# Nanobody design against a Coriobacteriales glyoxalase

The target is a glyoxalase from Coriobacteriales.

Target sequence: MLDHLIIRVSDPEVMVPYYERVMATLGYHKGVEYPGGTQFANDEDGDSVWISPAKEGVAPSPSHYAWRAKTTADVQAFYEAALDGGTDNGVPGPRDYHPGYYACFVLDPEGNNIEAVLHDYEG

Starting nanobody, numbered sequentially: QVQLVESGGGLVQAGGSLRLSCAASGYTSSFDFIGWFRQAPGKEREGVAAMSLIEDEPLYADSVKGRFTISRDKGKNTVYLQMDSLKPEDTATYYCAAFRLSATRPSDAQWGQGTQVTVSS

Folding the sequences together gives this model.
Amino acid sequence: MLDHLIIRVSDPEVMVPYYERVMATLGYHKGVEYPGGTQFANDEDGDSVWISPAKEGVAPSPSHYAWRAKTTADVQAFYEAALDGGTDNGVPGPRDYHPGYYACFVLDPEGNNIEAVLHDYEG
Amino acid sequence: QVQLVESGGGLVQAGGSLRLSCAASGYTSSFDFIGWFRQAPGKEREGVAAMSLIEDEPLYADSVKGRFTISRDKGKNTVYLQMDSLKPEDTATYYCAAFRLSATRPSDAQWGQGTQVTVSS
């Protein structure tokens, strides 16, 4: 189980509000906020995601993050929230990767490929 | 349990300086961050400066960069806030806080009682 993730960003003024909207669709709330970052926490599972400024002189590398969603409606809400400031990278729908795989993909404002996914879609 | 004890607050004229101290005492624990927050009457509490205890890295709010310096005594789990070129806008209650990355709410942090800083014009 992942306890917490730190996503380093070049522009926290853009990325913090973006992730606030996006992570809320998966049941995260804004938690701790201080000069070194902003936390989005999940009371049900106790995990968190931090949006933190990149260290001076170190550019962040785009990565792929996938969060488990509970319903297809959550995947659709995540997708719609993520498109505001992001770029479409895969509409919500089933995928041929595994039986029951239902997901969406969006590139966030800094080019990270973000995904919401569930594995028990019975379509 | 852990207690955070602030000291160094007071009344100072604009342009002056103060040094705040925050010492962790009590039961041994490790925190990931320790730092300073402030709250003026009628305003929300805001982060001022913090020290990552993992990376030994100072972090500052834009409003205090160049005027405030956070530092720590690595042997004592004590952090200091040197506040120079103080302005009336810096008047607030200053709180020391320590937290781990696993904290999910501000109430999960350990907070000191606060120390008053008043900057007269």

Structures and binding effects alike are computed by a prediction model, not measured.

## The three CDR loops

Trial 1, A50V+E55L+L59W, ranks lower than the starting design. All three replacements add hydrophobic bulk to CDR2, but neither design is placed reliably on the target, so contacts cannot explain the decline.

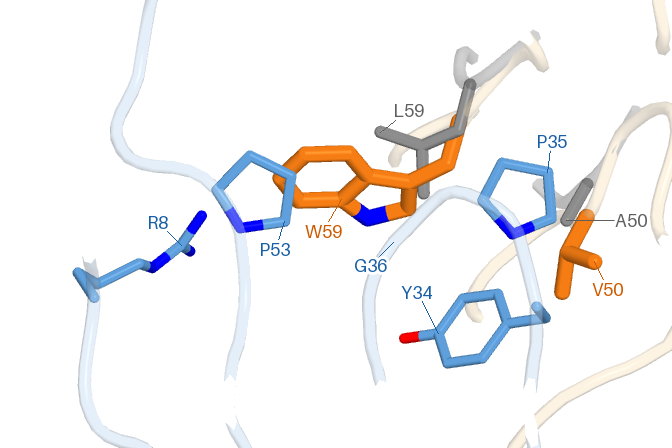
L59W and A50V near target Y34, P35 and P53, with old side chains gray, new ones orange and target residues blue. The close-ups each come from a single predicted structure, whose polar contacts are dashed; only those that persist from model to model count as bonds in the text.

Trial 2, F33M+S102L, is predicted to be deleterious. CDR1 trades a ring for a flexible chain and CDR3 a small hydroxyl side chain for leucine, with the binding mode still uncertain.

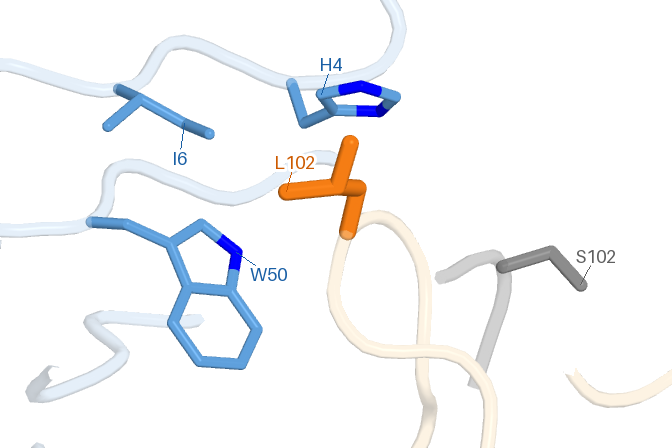
S102L near target H4, I6 and W50, with the old binder superimposed on the new pose.

In trial 3, F33L+E57I+L101T, predicted affinity decreases. Each loop changes, again without a trustworthy pose to interpret, and the starting sequence remains the working design.

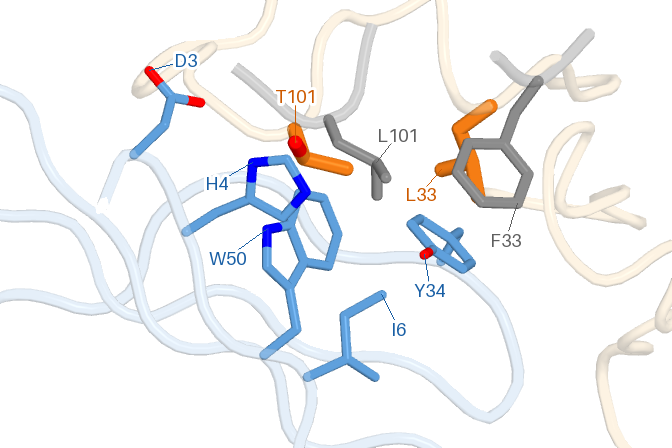
L101T and F33L near target H4, Y34 and W50.

Trial 4, T28I+A103I, is superior by the score and becomes the working design. A credible pose emerges, in which I103 of CDR3 rests against target V32 and forms a backbone hydrogen bond with target Q39. I28 in CDR1 has no consistent partner, making I103 the likelier contributor, although neither replacement is tested alone.

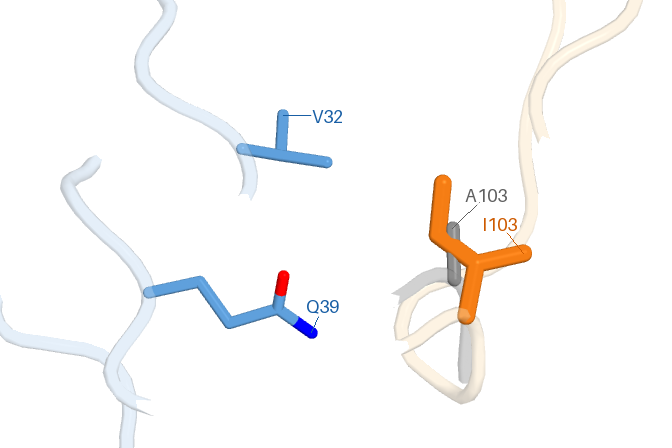
A103I with target V32 and Q39.

## CDR3 and the target's strands

Trial 5, I34V+S52E+L101F, is predicted to boost binding, and all three replacements carry forward. In CDR3, L101 lies against target H4 and W50; F101 retains these partners and the backbone hydrogen bond to W50 while also reaching target I6 and Y34. A flat ring plausibly covers this largely aromatic surface better. In CDR2, E52 hydrogen-bonds to target Y34, where serine made no lasting contact, so it may share the credit. Binder position 34 stays outside the interface, and R105 loses a salt bridge to target D43.

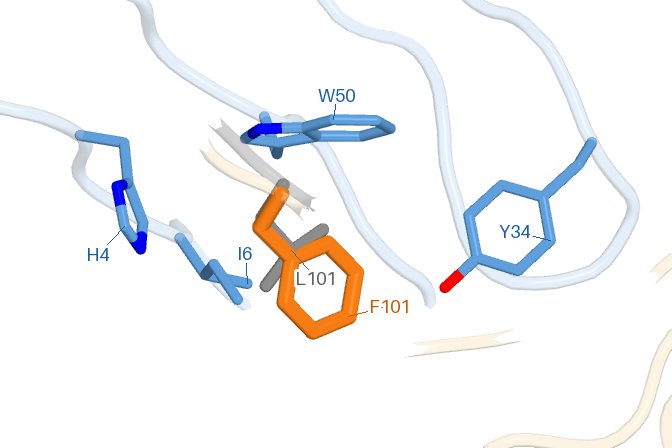
L101F with target H4, I6, Y34 and W50.

Trial 6, S29F+F99I+F101Y+I103A, ranks lower than the working design. F29 finds no partner, I99 still meets target V32, and A103 keeps the backbone bond to target Q39. However, Y101 lacks the backbone bond to target W50, and positions 50, 52 and 101 all lose interactions with target Y34. These losses may outweigh new salt bridges to target R8 and K55.

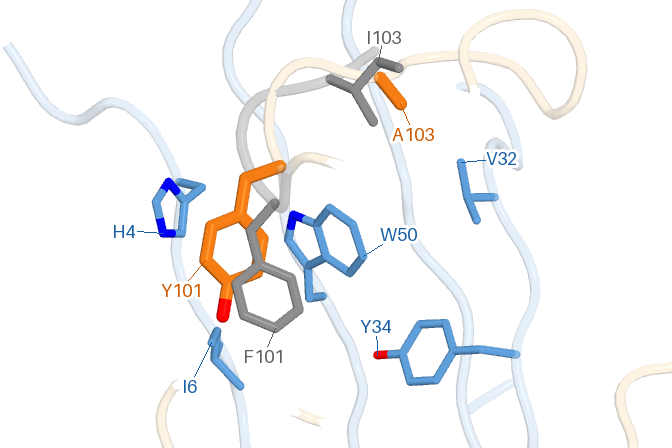
F101Y and I103A near target H4, V32, Y34 and W50.

Trial 7, F99I+F101Y+T104R, is predicted to be neutral and is not adopted. Here Y101 preserves the backbone bond to target W50 and hydrogen-bonds to target Y34, so tyrosine does not necessarily disrupt the site. R104 exchanges threonine's contact with target A41 for a salt bridge to target D3, while I99 only grazes target V32. Gains and losses may cancel.

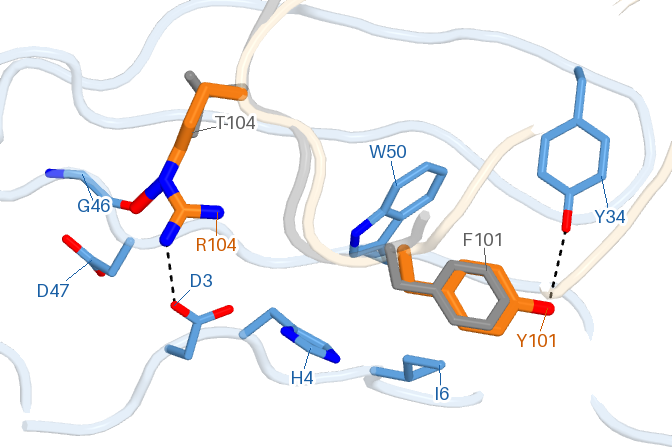
F101Y and T104R near target D3, Y34, G46 and W50.

Trial 8, F33V+F99W+S102H, leaves predicted affinity about the same, and the working design stands. The smaller V33 loses target W50, the larger W99 adds target Y34, and H102 stays at the margin. R105 regains its salt bridge to target D43, perhaps offsetting F101's lost contact with target I6 and lost backbone bond to W50.

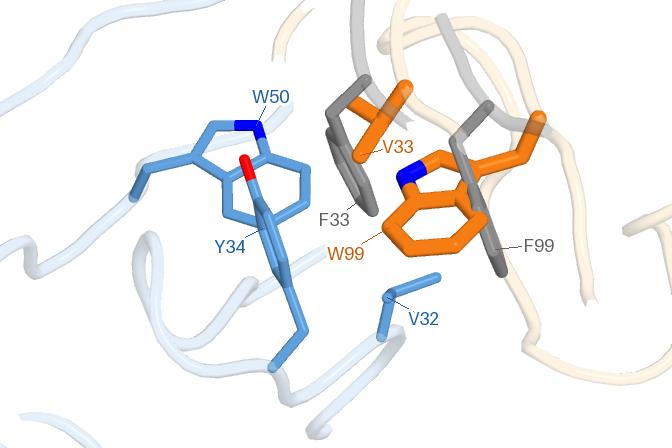
F99W and F33V with target V32, Y34 and W50.

Trial 9, F31Y+L53F+S102G+P106A, is predicted to be beneficial and becomes the working design. The contacts offer no clear reason. Positions 31 and 53 do not engage the target, G102 only brushes it, as serine did, and A106 gives up most of proline's packing against target G31 and V32. Adding glycine and removing proline may let CDR3 settle more easily.

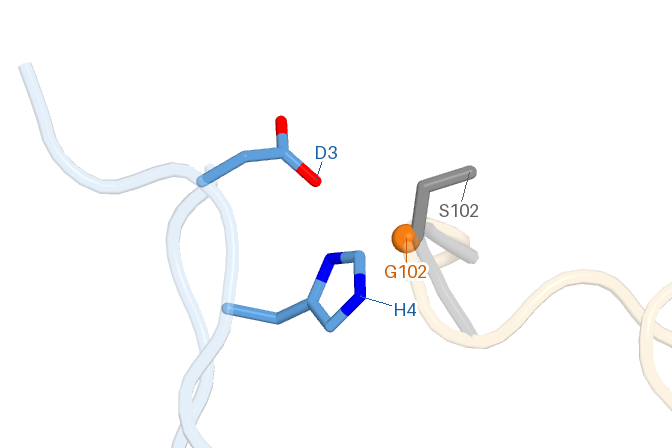
S102G near target D3 and H4.

## CDR2, CDR3 and the surface around target Y34

In trial 10, A50W+E52I, predicted affinity decreases sharply. The binder's new tryptophan reaches target V32 as well as Y34, but I52 loses glutamate's hydrogen bond to target Y34 and its salt bridge to target K55. Binder F33 and F37 also leave Y34, and binder E57 loses its own bridge to K55. Crowding by the large ring, removal of the carboxylate, or both could be responsible.

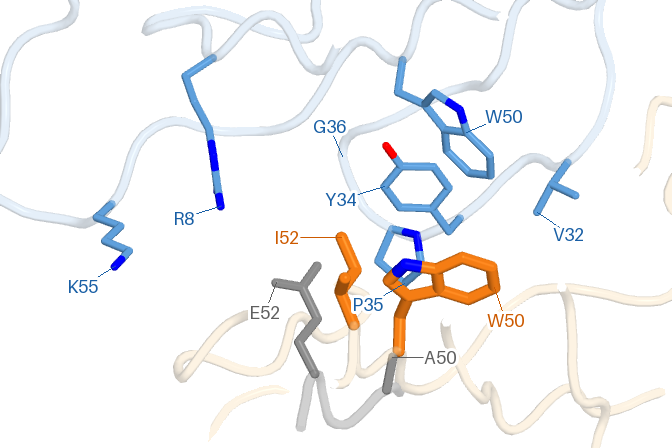
A50W and E52I near target V32, Y34 and K55.

Trial 11, F33Y+F99M+G102L+I103V, is far inferior by the score. In the working design, F33 sits against target Y34, and F99 and I103 against target V32. Altering all three while enlarging position 102 leaves no dependable pose, so the damage cannot be traced to any one contact.

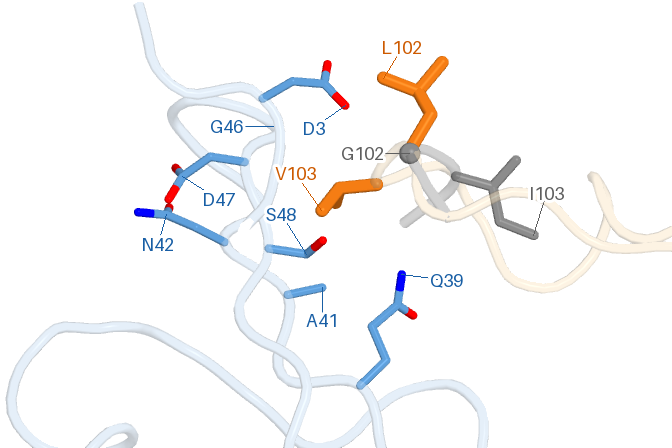
I103V and G102L near target D3, Q39 and G46.

Trial 12, L59H+F99M+G102N, is predicted to diminish binding. Locally, little seems amiss: H59 meets target loop residues P35 and G36, M99 keeps target V32, and N102 gains a hydrogen bond to target D3. Elsewhere, I103 slips off V32 and E57 switches its salt bridge from target K55 to R8, suggesting a shift that costs more than the new bonds return.

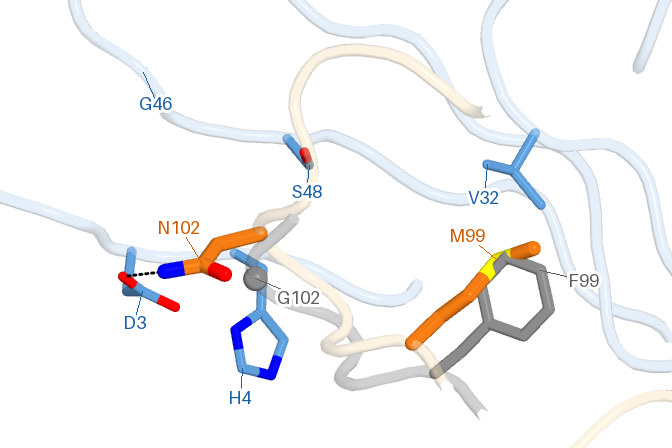
G102N and F99M near target D3, H4 and V32.

## CDR3 and the loop at target G46

Trial 13, F33L+T104S, ranks lower. L33 still contacts target Y34, but S104, lacking threonine's methyl group, keeps target G46 and loses A41. Binder L59 and I103 also part from target P35 and V32, respectively, consistent with a looser fit.

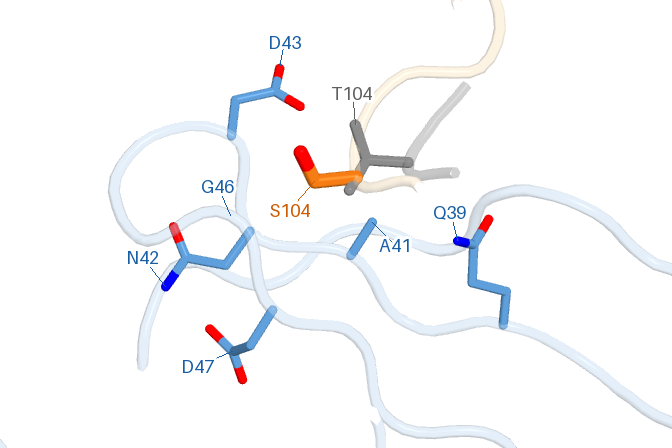
T104S near target A41, D43 and G46.

Trial 14, E52S+F101L+I103V+A106P, is predicted to be strongly deleterious. Three of these replacements restore starting residues. S52 forfeits the bonds to target Y34 and K55, L101 no longer reaches target I6, and V103 leaves target V32 and Q39 for G46. P106 regains target G31, apparently too little to compensate.

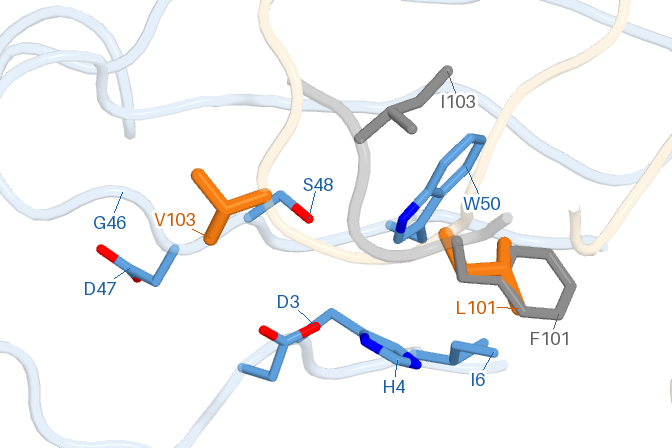
F101L and I103V near target H4, I6, G46 and W50.

Trial 15, F101L+T104S+R105A, ranks far lower. L101 again misses target I6, S104 has no stable partner, and A105 cannot form arginine's salt bridge to target D43. Both returns to leucine at 101 accompany large declines despite an extra backbone bond to target S48, which argues for the ring without isolating its effect.

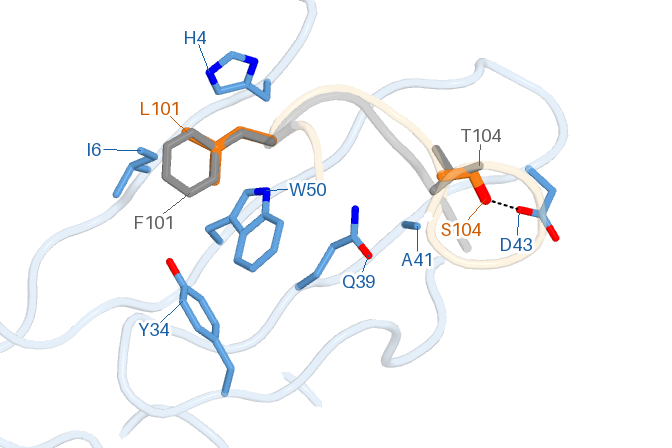
F101L and T104S near target H4, I6, A41 and W50.

In trial 16, P58T+R100N+T104R, predicted affinity increases, and the replacements are kept. R104 loses threonine's contact with target A41 but stays against target G46 and hydrogen-bonds to its backbone, while I103 loses target V32. Positions 58 and 100 make no persistent contact before or after, though they could influence loop shape. T104R also appears in the neutral trial 7, so arginine alone cannot be credited.

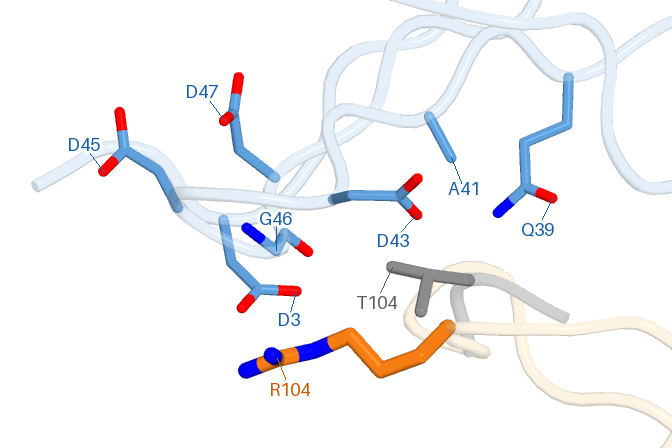
T104R near target D3, A41 and G46.

## The whole interface

The design from trial 16 is the best overall. It ranks far higher than the start, with a moderately confident predicted interface, and carries T28I+F31Y+I34V+S52E+L53F+P58T+R100N+L101F+S102G+A103I+T104R+P106A.

Final sequence: QVQLVESGGGLVQAGGSLRLSCAASGYISSYDFVGWFRQAPGKEREGVAAMEFIEDETLYADSVKGRFTISRDKGKNTVYLQMDSLKPEDTATYYCAAFNFGIRRASDAQWGQGTQVTVSS

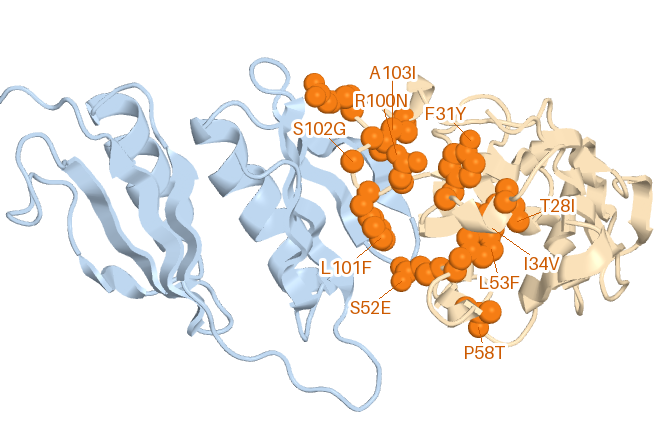
The final complex, with the target pale blue, the binder pale orange and side chains that differ from the start as orange spheres.

Because every trial combines replacements, preferences at single positions are inferences. In CDR3, the predictions favor an aromatic ring at 101, with phenylalanine best supported, covering target H4, I6 and W50. Around it they favor glycine at 102, isoleucine at 103 with its backbone bonded to target Q39, and an aromatic residue at 99 against target V32. Arginine or threonine suits position 104, beside target G46.

A second patch centers on target Y34, surrounded by binder F33, framework F37 and the small A50. Here the predictions favor glutamate at 52, linking target Y34 and K55, with E57 also pairing with K55 and L59 resting on target P35 and G36. Binder D62 lies near the like-charged target E13, a possible repulsion that no replacement tests directly.

The predictions disfavor combinations that put leucine at 101 or 102, shorten I103, place serine at 104, or remove the carboxylate at 52, with or without added bulk at 50. They tend to reward preserving both patches over gaining an extra hydrogen bond or salt bridge at their expense.